# Mutating a nanobody against a Cytophagia sorting domain protein

The starting design was a nanobody modelled against strands and a loop of its target, a secretion system C-terminal sorting domain-containing protein from Cytophagia. All structures and outcomes here were predicted, not measured.

Target sequence, possibly a single domain: MFAAFSVSAQTQALANRTSTDPNEKLKVEIFPNPTSDFLNIDLSNLNLKKPQLEIRSIIGTKMAVNVEDNGPKKYKVDVQSFPRGYYLVLVRDDRSKFQQTVRFSKK

Starting nanobody: QVQLVESGGGLVQAGGSLRLSCAASGFDISRNIIYWYRQAPGKEREWVAAILLPDDFTEYADSVKGRFTISRDNAKNTVYLQMNSLKPEDTAVYYCYVILRGDYWGQGTQVTVSA

Here is the predicted structure of the unmutated complex.
Amino acid sequence: MFAAFSVSAQTQALANRTSTDPNEKLKVEIFPNPTSDFLNIDLSNLNLKKPQLEIRSIIGTKMAVNVEDNGPKKYKVDVQSFPRGYYLVLVRDDRSKFQQTVRFSKK
Amino acid sequence: QVQLVESGGGLVQAGGSLRLSCAASGFDISRNIIYWYRQAPGKEREWVAAILLPDDFTEYADSVKGRFTISRDNAKNTVYLQMNSLKPEDTAVYYCYVILRGDYWGQGTQVTVSA
Repeated sequence: MFAAFSVSAQTQALANRTSTDPNEKLKVEIFPNPTSDFLNIDLSNLNLKKPQLEIRSIIGTKMAVNVEDNGPKKYKVDVQSFPRGYYLVLVRDDRSKFQQTVRFSKK
Repeated sequence: QVQLVESGGGLVQAGGSLRLSCAASGFDISRNIIYWYRQAPGKEREWVAAILLPDDFTEYADSVKGRFTISRDNAKNTVYLQMNSLKPEDTAVYYCYVILRGDYWGQGTQVTVSA
């Protein structure tokens, strides 16, 4: 009795552990990396509702940027004026409870 | 509620070592960038090190590169700063810091390096 119920509970517990946000294992795609002039950000593989984007330097300083739409859930950022170094793209969507930070290099 | 709690500070002789811990709660460190900053008396906070998870990308201020190592334990939701070859100029309050919806700072841990 408990062994059969335990197997069913284990199966459901394993399903619950693997039943994660469908975006959890997917990455924000950015290219090119390294970049000189423009960074493309592609969120189209993610199931996001109202994504918010922010660019920061590696030490956390917010960068003033113009984020242009470049197709459905695709964005383009002008980084020509950025000093050479590492930077972060922070993507957040409160509606889907998504947050991911990815790094790019400005050459 | 996002909270960062630093520990492991203390008094150490120059040339010595300390390991600082930053215990995080209210968020998962495994998907975020976490920083160590420090502030010496009468000075502004300065960046020390960063770790970006999950790929374990690390970067250091020039003044600590080769002496300090940032690392993590995801199971404990904790970030570490191993500080070796300490110098008197490393004397400061050390803070961990994370960027989520806003900027979150711990309360800090004092490190004092005697000559």

Numbering is sequential along each chain, not by antibody convention. The nanobody's Tyr35 and Tyr37 hydrogen-bonded to the target backbone around the Ile58–Ile59 loop, with Trp47 resting against it. CDR2 lay over the target's Tyr86, Thr101 and Arg103, while CDR3 reached Arg56, Leu90, Arg92 and Asp94.

Each candidate carried one nanobody mutation and was compared with the parent sequence, the best design up to that point.

## Valine in place of Ile99

Ile99, in CDR3, sat against the target's Arg56, Gly60 and Leu90. The calculation was essentially indifferent to valine, so isoleucine stayed. Valine lost Gly60 but kept the other contacts, which apparently sufficed.

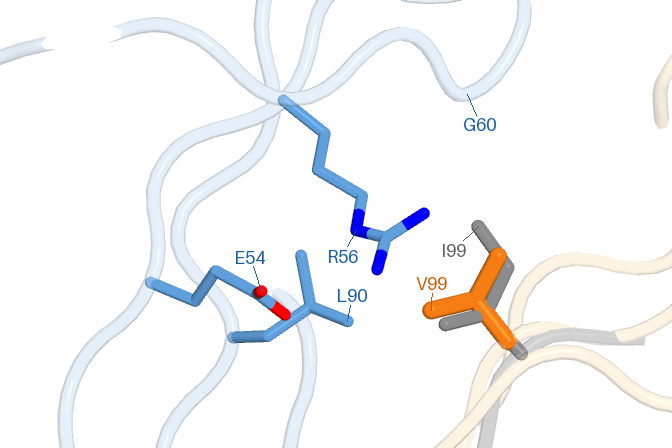
Valine (orange) in place of Ile99 (gray), with target Arg56, Gly60 and Leu90 (blue). These views use one predicted model apiece and draw its polar contacts as dashes; only those that persist from model to model count as bonds in the text.

## Serine in place of Leu52

In CDR2, Leu52 leaned on the target's Thr101 and Arg103. Serine was strongly disfavored by the calculation. No reliable pose emerged, perhaps because a small polar group cannot cover this strand as leucine did.

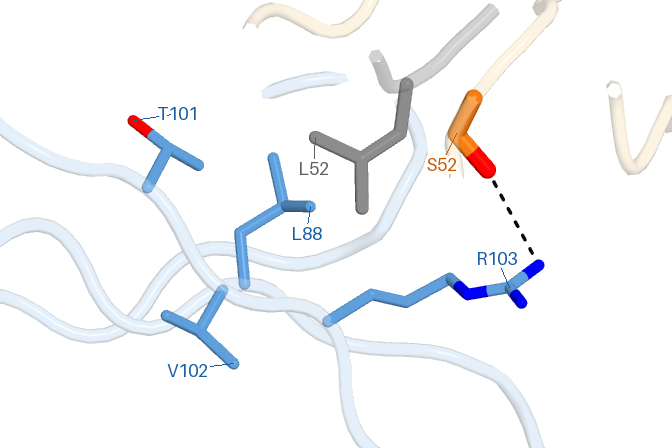
Serine in place of Leu52, with target Thr101 and Arg103.

## Aspartate in place of Ile99

This candidate put a charge where Ile99 met the target's Arg56, Gly60 and Leu90. The calculation heavily disfavored it. Its placement was uncertain; the cost of burying a carboxylate beside Leu90 may have outweighed any attraction to Arg56.

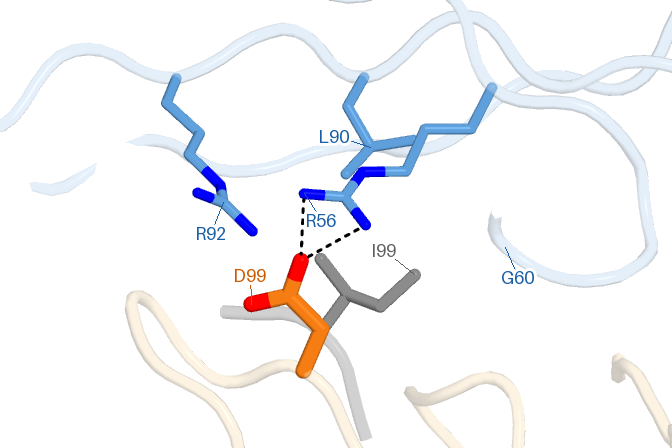
Aspartate in place of Ile99, with target Arg56, Gly60 and Leu90.

## Serine in place of Phe57

The ring of Phe57, in CDR2, nestled among the target's Ile58, Tyr86 and Arg103. Serine was disfavored by a wide margin. The nanobody found no convincing position, suggesting that the ring had been a hydrophobic anchor.

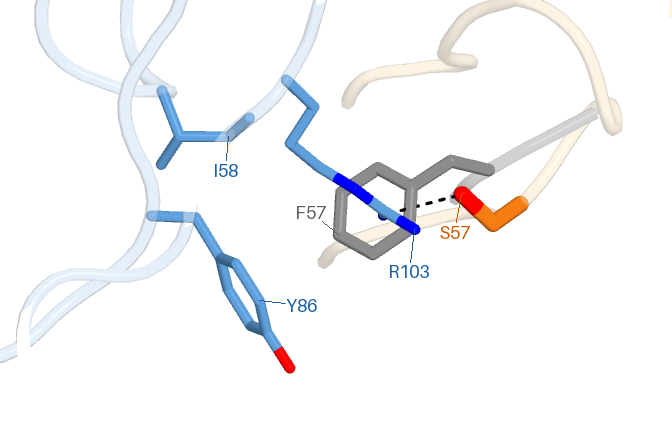
Serine in place of Phe57, with target Ile58, Tyr86 and Arg103.

## Leucine in place of Arg31

Arg31, in CDR1, hydrogen-bonded to the backbone of target Glu24. Leucine was neither favored nor disfavored, and was not kept. It only grazed target Gln100 and Thr101, so the original bond was probably dispensable.

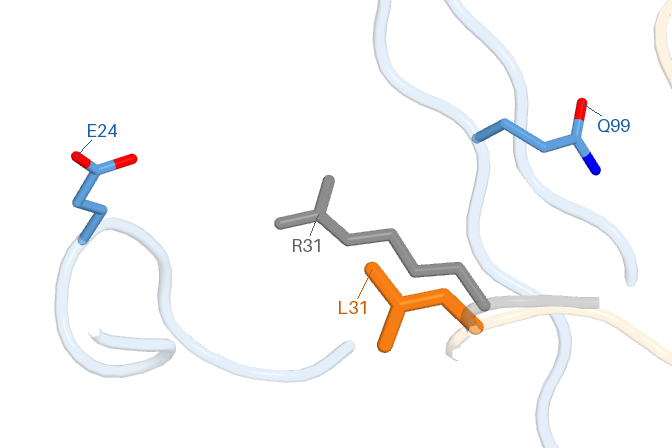
Leucine in place of Arg31, with target Glu24 and Gln99.

## Phenylalanine in place of Leu52

Here an aromatic ring replaced the leucine lying on target Thr101 and Arg103. The calculation favored this candidate, which became the parent sequence. Phe52 kept those contacts and added target Leu88 and Val102, while the nanobody's Ile33 reached target Ile58. Broader hydrophobic coverage likely helped.

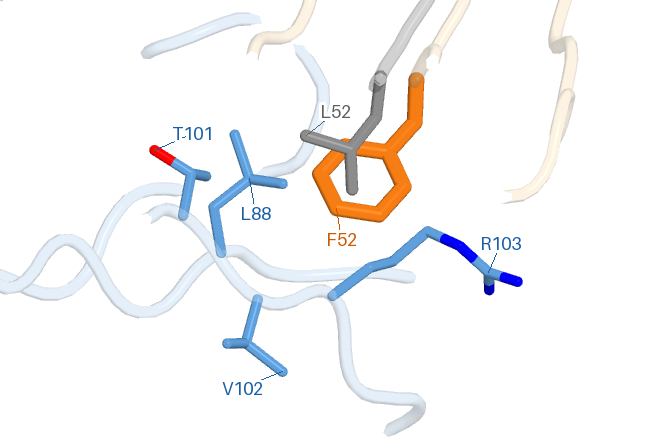
Phenylalanine in place of Leu52, with target Leu88, Thr101, Val102 and Arg103.

## Glycine in place of Leu100

Leu100, in CDR3, merely brushed the target's Gln99. Glycine was favored and joined Phe52 in the parent sequence.

Its backbone hydrogen-bonded to target Arg92, possibly because glycine let the loop bend more freely. Elsewhere, the nanobody's Tyr35 took over from Ile99 in packing against target Gly60, and Arg101 settled against target Gln99 as Asn32 lost its hydrogen bond there.

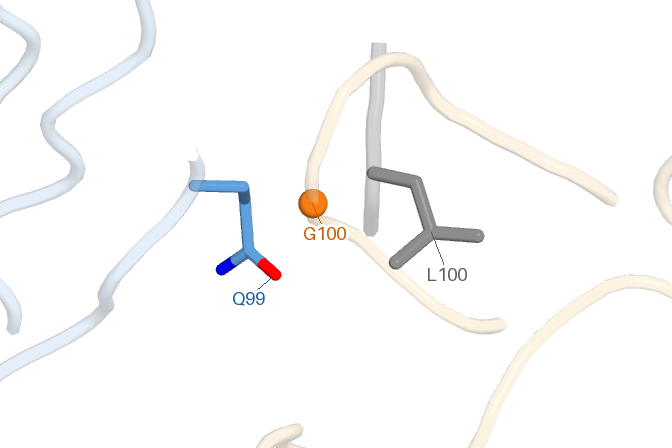
Glycine in place of Leu100, with target Gln99.

## Tyrosine in place of Gly102

Further along CDR3, Gly102 had only a glancing contact with target Arg92. The calculation disfavored tyrosine. The ring found no lasting partner, and the nanobody's Arg101 came off target Gln99, hinting that the added bulk disturbed the loop.

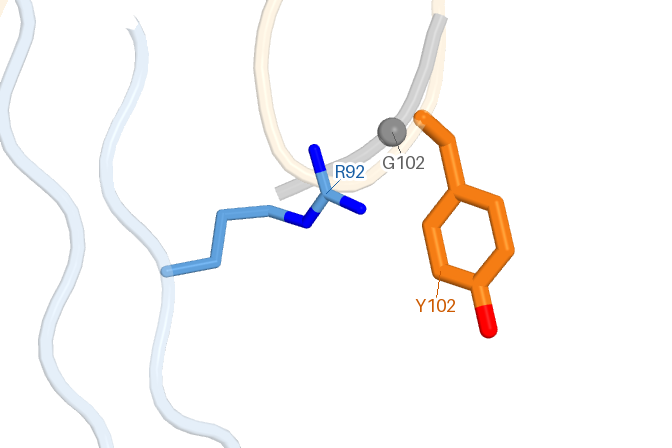
Tyrosine in place of Gly102, with target Arg92.

## Leucine in place of Phe52

Phe52 covered target Leu88, Thr101, Val102 and Arg103. Restoring leucine, now alongside Gly100, made little difference to the calculation, and the parent sequence kept phenylalanine.

Leucine reached only Thr101 and Arg103, but CDR1 may have compensated: Arg31 formed a backbone hydrogen bond with target Thr101, and Asn32 re-engaged target Gln99. The ring's advantage seemed to depend on its surroundings.

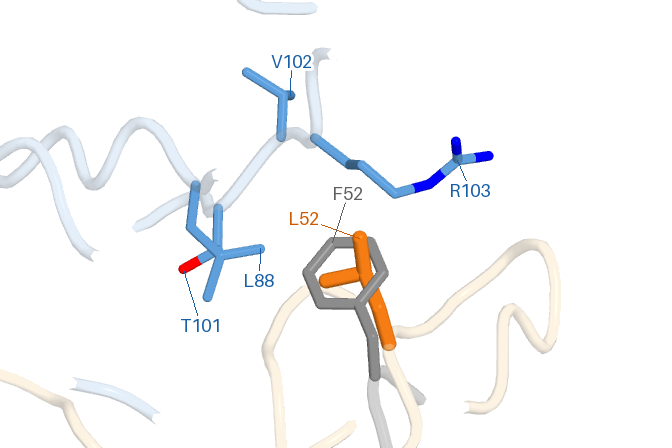
Leucine in place of Phe52, with target Leu88, Thr101, Val102 and Arg103.

## Glutamate in place of Asp55

In the parent sequence, Asp55 of CDR2 formed a salt bridge with target Arg103. Glutamate, with the same charge on a longer arm, was disfavored. It held no steady contact, and the nanobody shifted, bringing Asn32 to target Gln99 and Ile33 to target Thr101. The bridge apparently depended on length as well as charge.

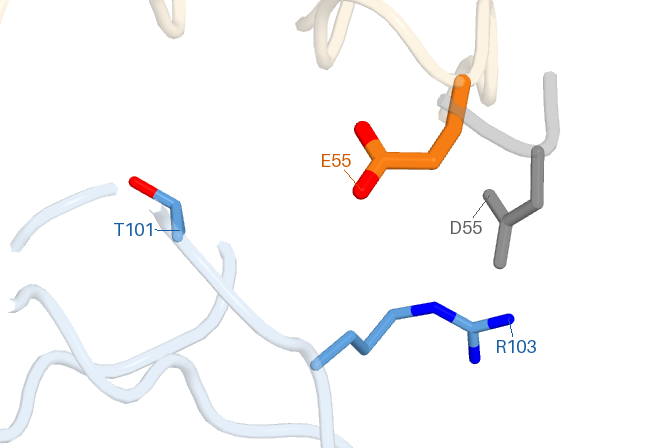
Glutamate in place of Asp55, with target Thr101 and Arg103.

## Serine in place of Asp55

This mutation exchanged the carboxylate facing target Arg103 for a hydroxyl. The calculation strongly disfavored it. Serine made no stable contact, and in the altered pose Phe52 left target Val102 and Arg103, while Phe57 left target Ile58. The salt bridge may have held CDR2 in register.

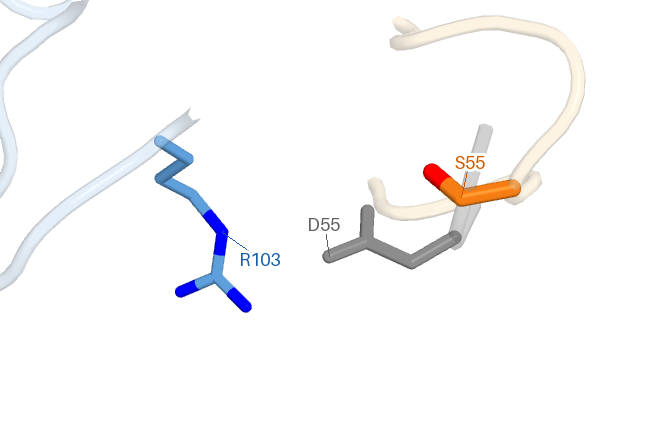
Serine in place of Asp55, with target Arg103.

## Asparagine in place of Asp55

Asparagine preserved the shape of the aspartate paired with target Arg103 while removing its charge. It was sharply disfavored. The amide found no consistent partner, and the pose moved, with Phe52 sliding from target Thr101 and Val102 to Ile58. That pointed to charge as the missing ingredient.

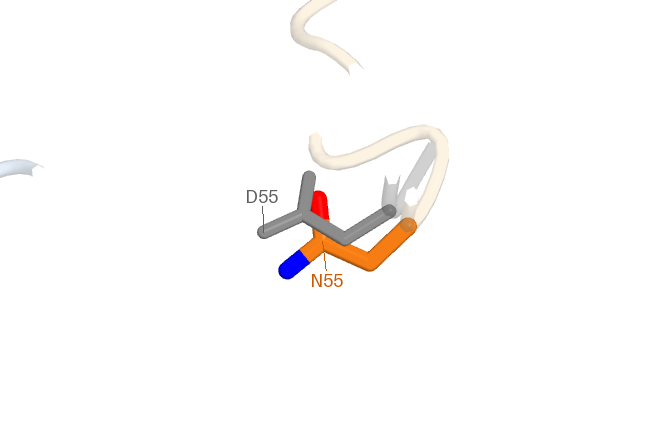
Asparagine in place of Asp55, with the earlier nanobody overlaid on the new pose.

## Serine in place of Asp103

The nanobody's Asp103, in CDR3, made a salt bridge with target Arg56. Serine came out heavily disfavored. The complex could not be modelled with confidence, suggesting that this charge pair had secured CDR3.

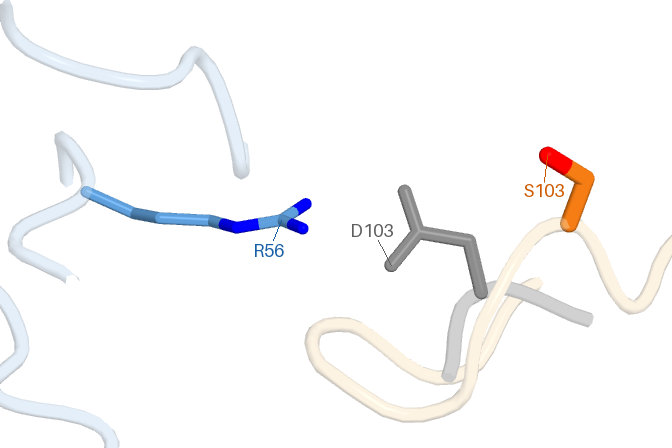
Serine in place of Asp103, overlaid on the earlier pose, with target Arg56.

## Glutamate in place of Arg101

By now Arg101, in CDR3, lay against target Lys97 and Gln99 and hydrogen-bonded to the Lys97 backbone. The calculation strongly disfavored reversing its charge. Glutamate kept Gln99 and made a backbone hydrogen bond to target Arg92, but lost Lys97. Repulsion from the target's nearby Asp94 is a possible explanation.

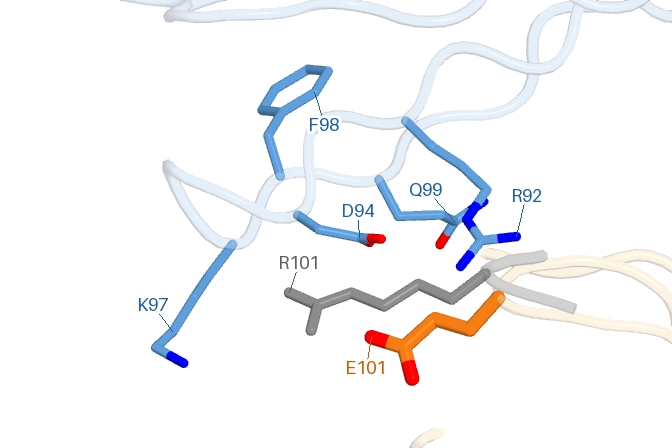
Glutamate in place of Arg101, with target Arg92, Asp94, Lys97 and Gln99.

## Tyrosine in place of Asp55

A large neutral ring replaced the aspartate bridging to target Arg103. This candidate was greatly disfavored. Tyrosine scarcely reached target Thr101, and the nanobody moved, with Phe52 trading target Thr101, Val102 and Arg103 for Ile58. Bulk seemed no substitute for the charge pair.

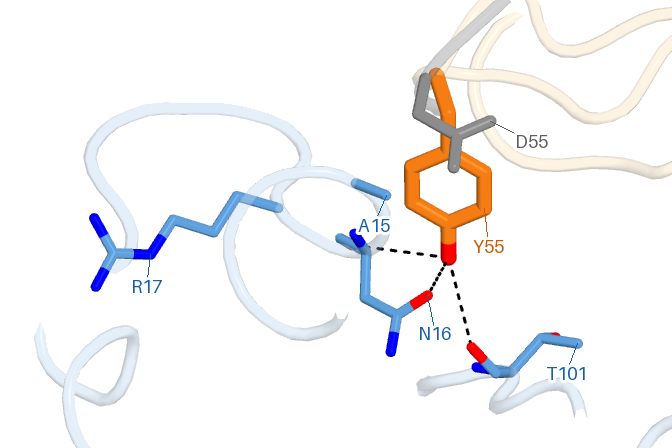
Tyrosine in place of Asp55, with the earlier nanobody overlaid on the new pose and target Ala15, Asn16, Arg17 and Thr101.

## Serine in place of Phe52

This mutation removed the ring spanning target Leu88, Thr101, Val102 and Arg103. The calculation disfavored it by a large margin. Serine only skimmed target Ile58 and Arg103, and new CDR1 contacts with target Gln99 and Thr101 apparently could not replace the lost hydrophobic cover.

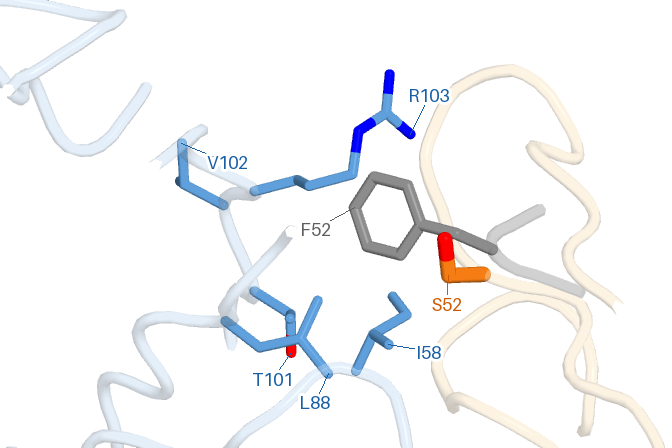
Serine in place of Phe52, with target Ile58, Leu88, Thr101, Val102 and Arg103.

## Tyrosine in place of Arg101

An uncharged ring replaced the arginine resting on target Lys97 and Gln99. Tyrosine was favored by the calculation and carried forward. It lay against Gln99 and hydrogen-bonded to it, while its backbone bonded to target Arg92. Glutamate had made that backbone bond too, so the gain more likely came from engaging Gln99 without bringing a negative charge.

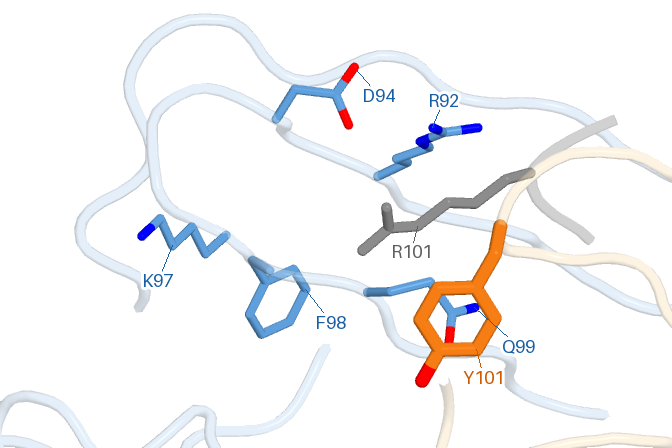
Tyrosine in place of Arg101, with target Arg92, Asp94, Lys97 and Gln99.

## What the predictions favor

The best design combined phenylalanine in place of Leu52, glycine in place of Leu100 and tyrosine in place of Arg101. It was strongly favored over the starting nanobody, and its interface was predicted with confidence.

Final nanobody: QVQLVESGGGLVQAGGSLRLSCAASGFDISRNIIYWYRQAPGKEREWVAAIFLPDDFTEYADSVKGRFTISRDNAKNTVYLQMNSLKPEDTAVYYCYVIGYGDYWGQGTQVTVSA

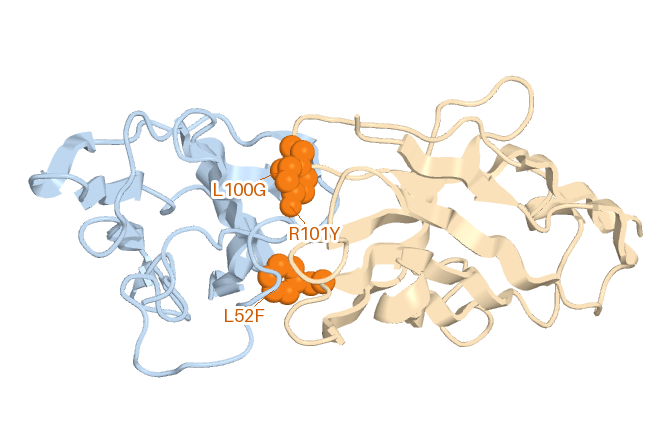
The final complex, with the target pale blue, the nanobody pale orange and the mutated side chains as orange spheres.

Against this target, the predictions favor a hydrophobic center flanked by salt bridges. On the binder, that means phenylalanine or leucine at 52, phenylalanine at 57, and isoleucine or valine at 99, with Asp55 facing target Arg103 and Asp103 facing target Arg56. In CDR3, Gly100 and Tyr101 suit the patch around target Arg92 and Gln99. The binder's Tyr35, Tyr37 and Trp47 held the target loop in both the starting and final models, though none was mutated.

The calculations argue against serine at binder positions 52, 57 or 103, negative charge at 99 or 101, and a bulky ring at 102. They also favor leaving Asp55 alone, since even glutamate fell short there.